The target is the divalent-cation tolerance protein CutA from Cyanobacteriota.

Target sequence: MTNFGVVYVTASSQAEAEMIADALVRDGLAACVSLFPIQSVYIWQQEICRESEWQLLVKTRQEQYPAIEAKVKILHSYTTPEIIFLPIVTGCPTYLEWMHTQTASSQP

Starting nanobody (VHH), numbered sequentially along the chain: QVQLVESGGGLVQPGGRLRLSCAASGFSFDFKVVQWYRQSPGTERELVAAISLEDGVADYGDSVKGRFTISRDNAKTTVYLEMNSLKPEDTATYYCSAKDDYDRYWGRGTQVTVSS

The two are predicted to dock like this:
């Protein structure tokens, strides 16, 4: 069991996804954010919606999750954005060490 | 009915400054987040700045960081965007948006034009 994980965030556009990703990496809240286009199907206001969206995979430590949620909420165009944490059970040790280094606060 | 009204736009020379205001009328200010967006014709709407009305934490788009400041008044009825060191590429219609837990509202926009 590691203290690392991936935060799933869905954005409405590539521009929004990139802006959120940049902010999270710049603030040291994420080691890496992977971005890719997705198709989403859901019910909103009693209608079936099909939308082109962007998925963010935010690679980080569990202790950063509250700050990531707060940052995403102020930047996101959605009122109720997808923000969920999936824990990493295990991973390559050198990669996990890199994730720690990239998300350690107060490092110059 | 909630209405957001932007004001303070106009024509300004490069290097100048403007202050935009966003005021809510109608129902209460249960809003949690206020955002400023901008859009030029033929482009996608771009987030410029955002502020949490709960704790005052703010963030900015890369193209305006260090030049623009979002703030709120003490009564939390008006949100401001102070724009300094304006550039021609800041020319756009600026929209205020406010969110509560369930709904999101938009203003009609105010035009900012930066040209010599």
């Amino acid at each position: 069991m590691t203290n690392f994980g991936v935060v799933y965030v869905t954005a409405s556009s590539q521009a929004e996804a990139e802006m959120i990703a940049d902010a999270l990496v710049r603030d040291g809240l994420a080691a890496c954010v992977s971005l890719f286009p997705i198709q989403s199907v859901y019910i909103w206001q009693q209608e079936i919606c099909r939308e082109s969206e962007w998925q963010l995979l935010v690679k980080t430590r569990q202790e950063q999750y509250p700050a990531i949620e707060a940052k995403v909420k102020i930047l996101h165009s959605y009122t109720t954005p997808e923000i969920i944490f999936l824990p990493i059970v295990t991973g390559c040790p050198t990669y996990l060490e890199w994730m720690h280094t990239q998300t350690a606060s107060s490092q110059p | 009915q909630v209405q957001l009204v932007e004001s303070g736009g106009g024509l300004v020379q490069p290097g100048g400054r403007l202050r935009l205001s966003c005021a809510a009328s109608g129902f209460s200010f249960d809003f949690k987040v206020v955002q400023w967006y901008r859009q030029s014709p033929g482009t996608e709407r771009e987030l410029v700045a955002a502020i949490s009305l709960e704790d005052g934490v703010a963030d900015y788009g890369d193209s305006v960081k260090g030049r623009f400041t979002i703030s709120r008044d003490n009564a939390k009825t008006t949100v401001y965007l102070e724009m300094n060191s304006l550039k021609p590429e800041d020319t756009a219609t600026y929209y205020c948006s406010a969110k509560d837990d369930y709904d999101r509202y938009w203003g009609r926009g105010t035009q900012v034009t930066v040209s010599s």

All structures and effects described here are computed predictions, and none rests on a binding measurement.

## Trial 1: A58D and R104K

The nanobody receives A58D in CDR2 and R104K in CDR3, and predicted affinity rises. Ala58 only grazes the target's Ile74, while Asp58 also comes near its Lys71, a compatible charge. Lys104 keeps the hydrogen bond that arginine makes to the backbone of the target's Ser77, with less packing. Neither mutation can be credited alone, and both enter the baseline, the best design so far.

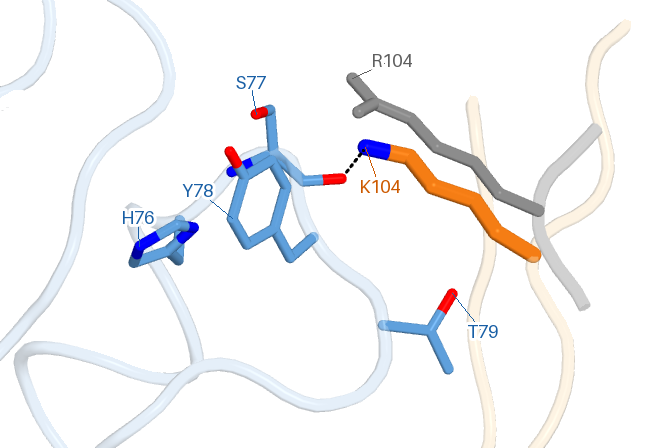
R104K beside target residues His76 to Thr79, with the old side chain gray, the new one orange and the target's residues blue. Only one of the repeated predictions is pictured each time, with dashes for its possible hydrogen bonds; only those that persist from model to model count as bonds in the text.

## Trial 2: K99G

With K99G in CDR3, computed binding goes down sharply. Lys99 donates hydrogen bonds to the target's backbone at Lys73, His76 and Tyr78, where a helix gives way to a loop. An ammonium group suits the carbonyl oxygens exposed at a helix end. Glycine offers no substitute, and the variant has no reliable docked position, which suggests that this lysine anchors the complex.

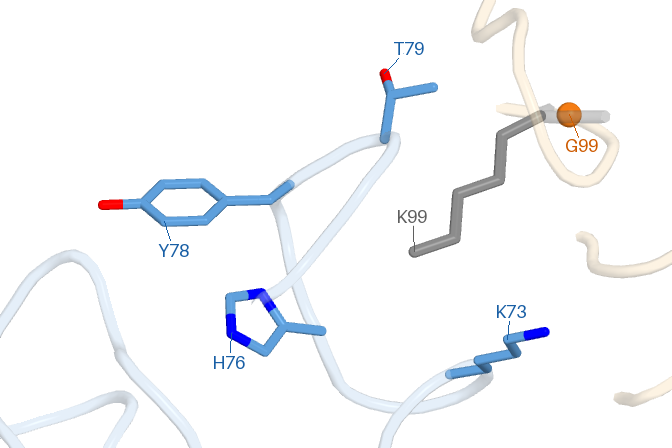
K99G near the target's Lys73, His76, Tyr78 and Thr79.

## Trial 3: D59I and K99D

Combining D59I in CDR2 with K99D makes predicted affinity fall steeply. In the baseline, Asp59 forms salt bridges with the target's Arg26 and Lys71, which isoleucine cannot do. Asp99 would offer a negative charge to carbonyls that favor a donor. No convincing complex emerges, and since losing Lys99 is so costly by itself, the effect of Ile59 remains unknown.

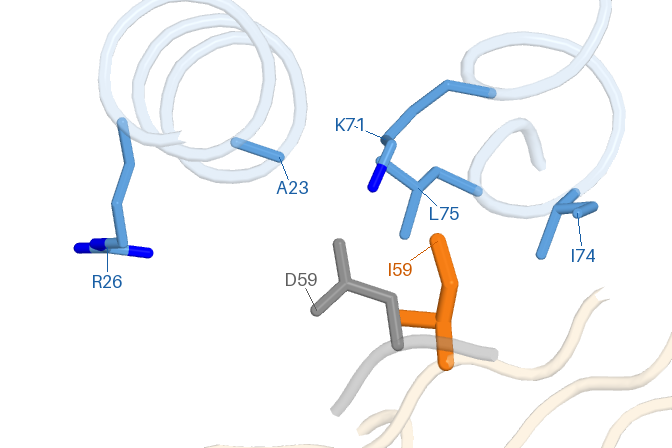
D59I with the target's Ala23, Arg26, Lys71, Ile74 and Leu75.

## Trial 4: A50S and D103S

Computed binding goes far down when A50S in CDR2 accompanies D103S in CDR3. Ala50 rests against the target's Ile74, whereas Asp103 merely brushes its Thr79. The variant cannot be placed with confidence. A polar hydroxyl at a hydrophobic contact is a plausible cause, although the mutations are not tested separately.

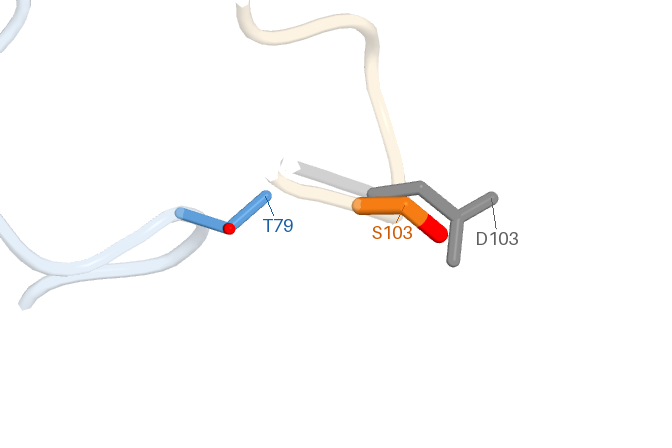
D103S near the target's Thr79, with the variant laid onto the earlier design's pose.

## Trial 5: V57M

The CDR2 mutation V57M raises predicted affinity. Valine hardly reaches the target's Ile74, but methionine lies against Ala70, Lys71 and Ile74 on the target's helix. Its long, flexible side chain probably gains by covering nonpolar surface, including the hydrocarbon stem of the lysine. Met57 joins the baseline.

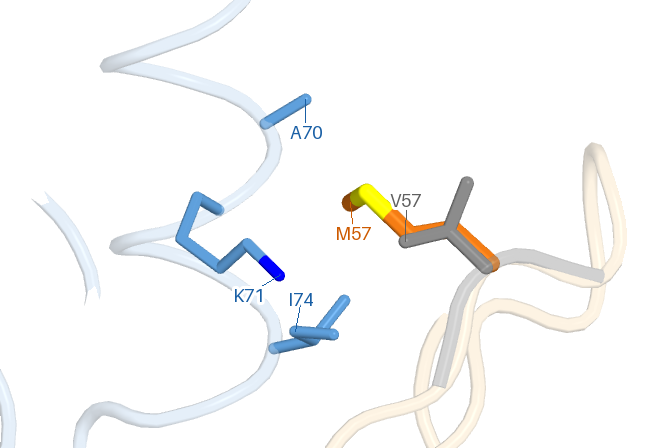
V57M against the target's Ala70, Lys71 and Ile74.

## Trial 6: Y102K

After Y102K in CDR3, computed binding is essentially unchanged. Tyrosine and lysine both make only glancing contact with the target's Thr79, so the aromatic ring appears to contribute little. The baseline keeps Tyr102.

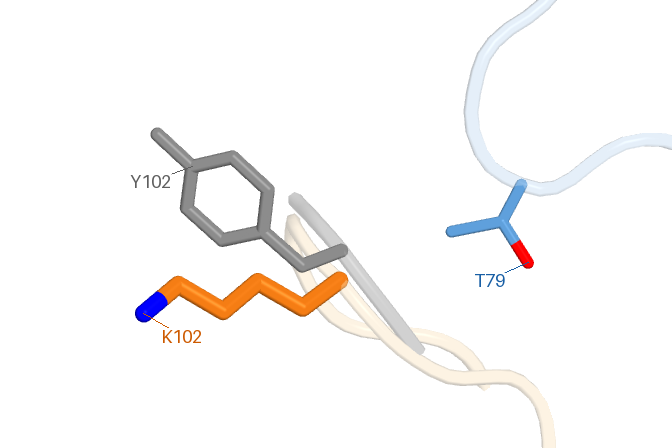
Y102K near the target's Thr79.

## Trial 7: M57F and K104T

This trial pairs M57F with K104T, and predicted affinity falls. Phe57 still lies against the target's Lys71 and Ile74 but loses Ala70, perhaps because a rigid ring follows the helix less closely than methionine. The shorter Thr104 hydrogen-bonds to the target's Thr79 instead of the Ser77 backbone. Either change could be responsible.

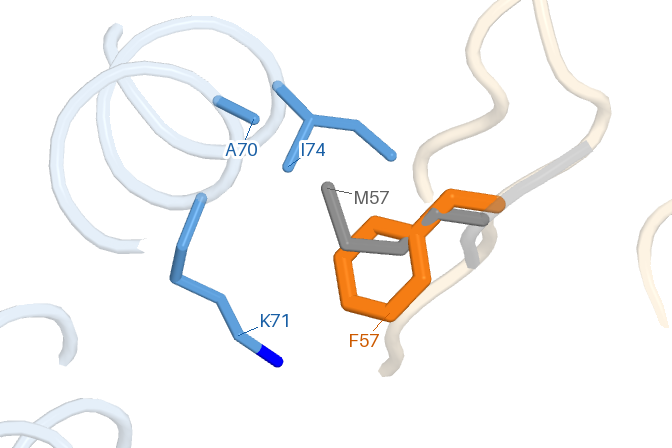
M57F against the target's Ala70, Lys71 and Ile74.

## Trial 8: A50Y and K104R

A50Y together with K104R brings a large fall in predicted affinity. No dependable pose remains to preserve Ala50's contact with the target's Ile74 or Lys104's bond to its Ser77. Arg104 makes that same bond in the starting design, so suspicion rests mainly on Tyr50, whose ring may be too large for the space.

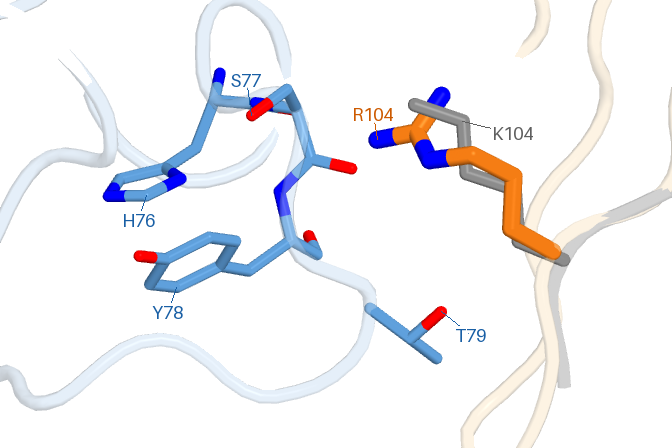
K104R beside the target's His76 to Thr79, with the variant laid onto the earlier design's pose.

## Trial 9: V33I and A50H

With V33I in CDR1 and A50H in CDR2, computed binding goes down heavily. Val33 and Ala50 both press on the target's Ile74, and enlarging them leaves no credible docked arrangement. Ile33 may share the blame. Still, variants carrying serine, tyrosine or histidine at position 50 all lose their pose, consistent with a site that needs both small size and nonpolar character.

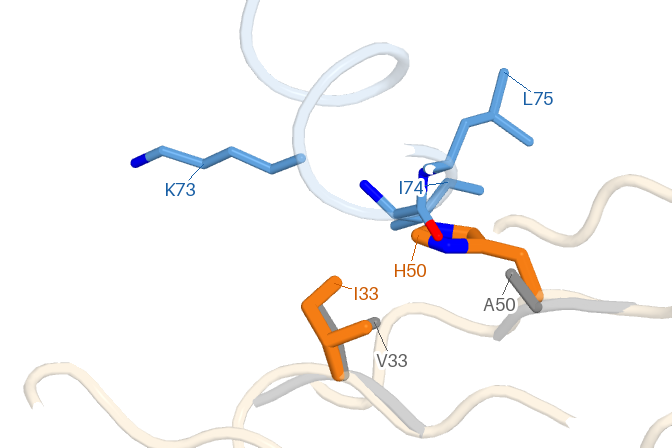
A50H and V33I near the target's Lys73, Ile74 and Leu75, with the variant laid onto the earlier design's pose.

## Trial 10: I51E and S52R

Predicted affinity falls on introducing I51E and S52R into CDR2. Position 51 has no lasting target contact before or after. Ser52 skims the target's Ile74, and the much longer Arg52 adds only a faint touch on its Ala70. Meanwhile the binder's Met57 loses its packing against the target's Lys71, suggesting that the new charged residues disturb the loop.

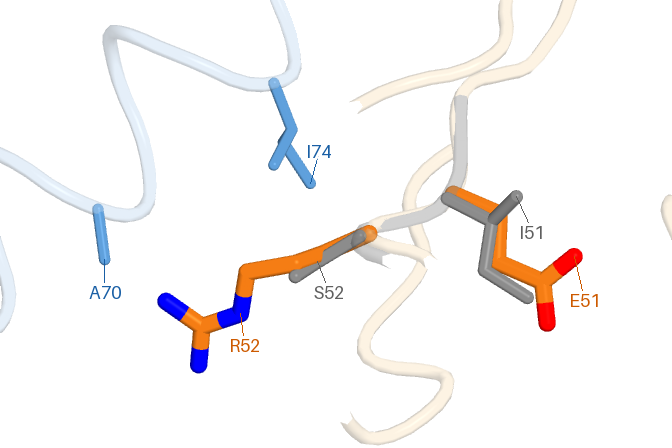
S52R and I51E near the target's Ala70 and Ile74.

## Trial 11: S52N and K104R

The next mutations are S52N and K104R, and computed binding goes down. Asn52, like serine, scarcely meets the target's Ile74. Arg104 retains the bond to the target's Ser77 backbone and packs against that residue. However, the binder's Met57 again loses contact with the target's Lys71. Both larger residues at position 52 coincide with this loss, so serine may help seat Met57, though neither trial isolates the effect.

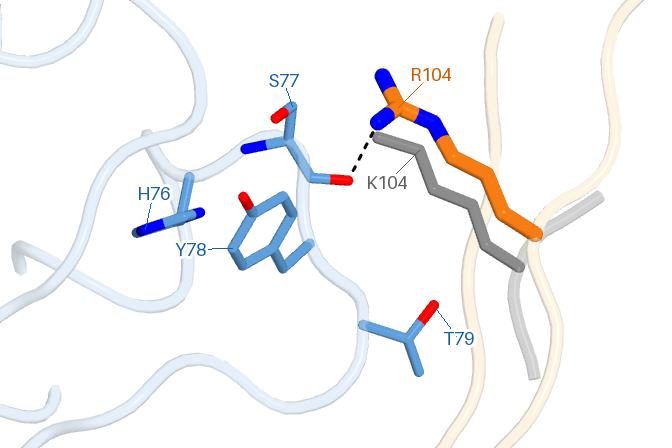
K104R beside the target's His76, Ser77, Tyr78 and Thr79.

## Trial 12: D103L

D103L leaves predicted affinity about level. Leucine, like aspartate, sits at the fringe of the target's Thr79. Exchanging a charge for a hydrophobic group probably matters little where contact is so sparse, and Asp103 stays in the baseline.

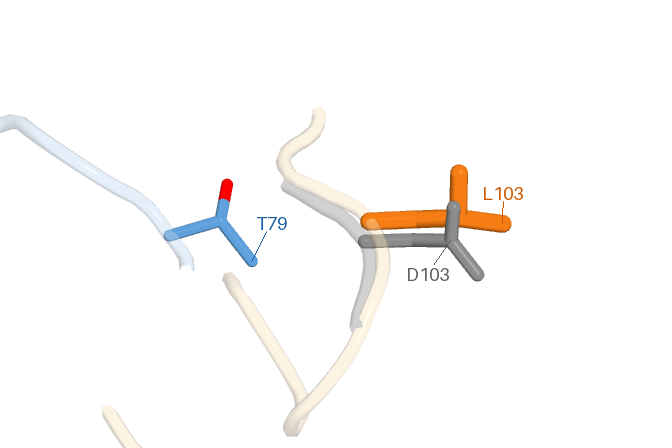
D103L near the target's Thr79.

## Trial 13: D103T and K104Y

When D103T is combined with K104Y, predicted affinity falls a long way. Thr103 remains marginal to the target's Thr79. Tyr104 trades the bond to the target's Ser77 backbone for one to the His76 backbone and spreads over Ser77, Tyr78 and Thr79, while the binder's Lys99 gains packing on that threonine. The added contacts do not explain the fall, although losing a positive charge beside the target's loop may contribute.

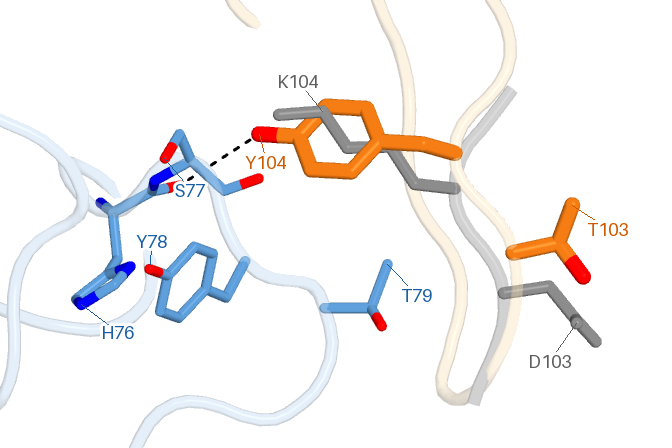
K104Y and D103T beside the target's His76, Ser77, Tyr78 and Thr79.

## Trial 14: Y102L and D103N

Computed binding holds roughly steady with Y102L and D103N. Old and new residues alike only brush the target's Thr79, reinforcing the impression that these CDR3 positions accept varied chemistry. Neither mutation is carried forward.

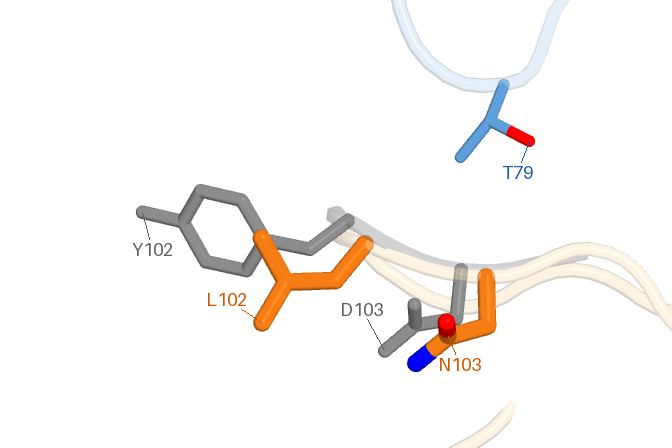
Y102L and D103N near the target's Thr79.

## Trial 15: I51F and K99S

For I51F with K99S, computed binding goes down. Phe51, like isoleucine, makes no persistent target contact. Ser99 just grazes the target's Thr79, and the bonds to the backbone of Lys73, His76 and Tyr78 disappear, presumably because serine is too short. The binder's Lys104 also loses its bond to the target's Ser77. The contacts do not show why this fall is milder than with glycine at position 99.

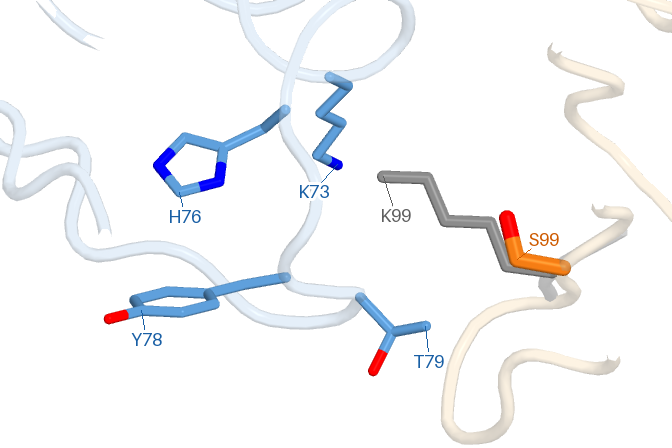
K99S near the target's Lys73, His76, Tyr78 and Thr79.

## Trial 16: V34A and D103V

V34A in CDR1 is paired with D103V, and predicted affinity rises. Position 34 has no stable target contact with either side chain, and Val103 touches the target's Thr79 as lightly as aspartate does. The contacts therefore leave the gain unexplained. An indirect adjustment of the neighboring binder residues Val33 and Gln35 is conceivable, but neither mutation is tested alone. Both pass into the baseline.

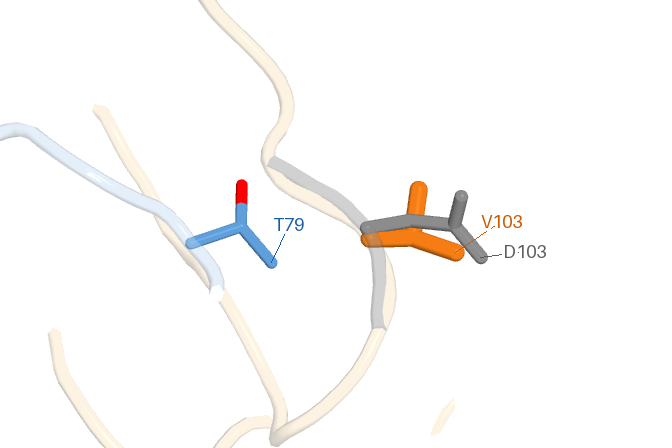
D103V near the target's Thr79.

## Trial 17: K99Q and D101L

The CDR3 mutations K99Q and D101L send computed binding sharply down. Gln99 leans on the target's Thr79 but forms none of lysine's bonds to Lys73, His76 and Tyr78. Asp101 hydrogen-bonds through its backbone to the target's Thr80, whereas Leu101 only skims Thr79 and Thr80. A new bond from the binder's Tyr102 backbone to the target's Thr79 apparently cannot make up for these losses.

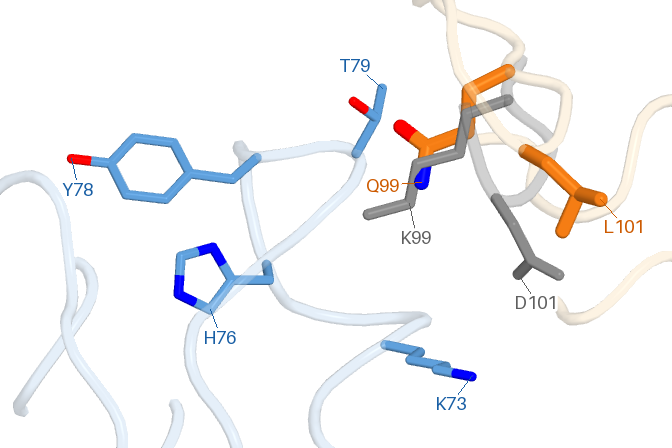
K99Q and D101L near the target's Lys73, His76, Tyr78 and Thr79.

## Trial 18: S28T

With S28T in CDR1, predicted affinity shows no clear change. Neither serine nor threonine engages the target consistently, so the extra methyl group seems to have nothing to act on. The baseline retains Ser28.

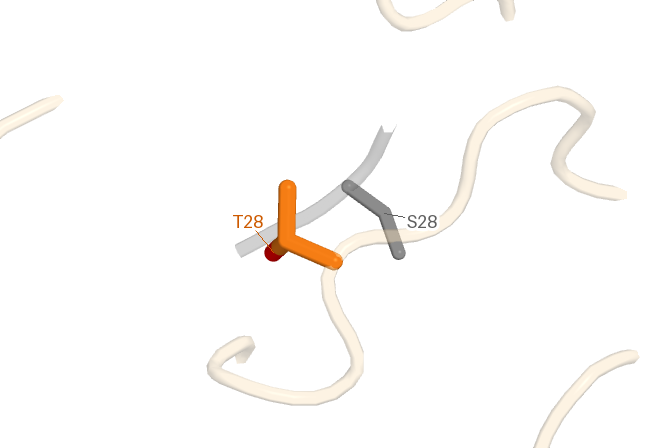
S28T, with no target residue close enough to be drawn.

## Trial 19: D101N and Y102G

Introducing D101N and Y102G makes predicted affinity fall substantially. Asn101 loses the backbone bond to the target's Thr80, while Gly102 stays in faint contact with its Thr79. Extra packing of the binder's Asp59 and Lys99 on the target's Lys71 and Thr79, respectively, does not compensate. Because the lost bond uses the binder's backbone, the cause may be loop shape: aspartate could help hold it, and flexible glycine could loosen it.

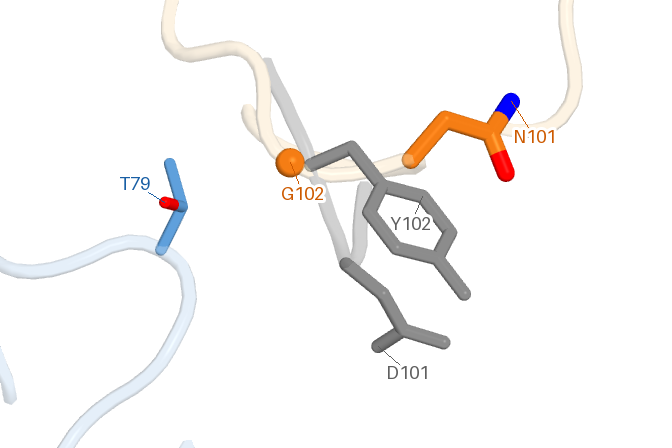
D101N and Y102G near the target's Thr79, with the old binder laid onto the new pose.

## What the predictions favor

The best design is the baseline from trial 16, carrying V34A, V57M, A58D, D103V and R104K. Its predicted affinity is far above that of the starting design, and its modelled interface is moderately confident.

Final sequence: QVQLVESGGGLVQPGGRLRLSCAASGFSFDFKVAQWYRQSPGTERELVAAISLEDGMDDYGDSVKGRFTISRDNAKTTVYLEMNSLKPEDTATYYCSAKDDYVKYWGRGTQVTVSS

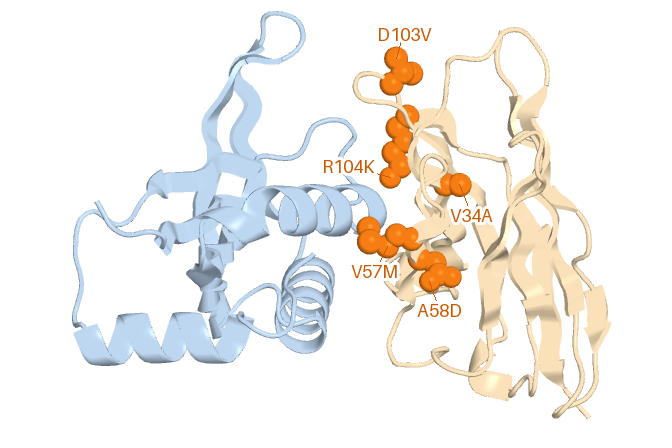
The whole final complex, with the target pale blue, the binder pale orange and side chains that differ from the start shown as orange spheres.

On the target's helices, the predictions favor closely fitted nonpolar side chains. The binder's Val33 and Ala50 meet the target's Ile74, flexible Met57 covers Ala70, Lys71 and Ile74, and framework Leu47 rests on Met19 and Leu75. Nearby, the binder's Asp59 and Asp62 form salt bridges with the target's Lys71 and Arg26, respectively, though their individual value is untested.

At the helix end and the following loop, the target's backbone favors hydrogen-bond donors. The binder's Lys99 is the best-supported requirement, bonding to Lys73, His76 and Tyr78. Gln35 reaches the target's Ile74 and His76, Lys104 reaches its Ser77, and the backbone of Asp101 bonds to its Thr80.

The predictions argue against replacing the binder's Lys99 and, less directly because the mutations come in pairs, against bulk or polarity at position 50, larger residues at 52, and giving up Asp101 or Lys104. Positions 102 and 103 accept several side chains, but glycine at 102 and serine or threonine at 103 appear only in variants with much weaker computed binding.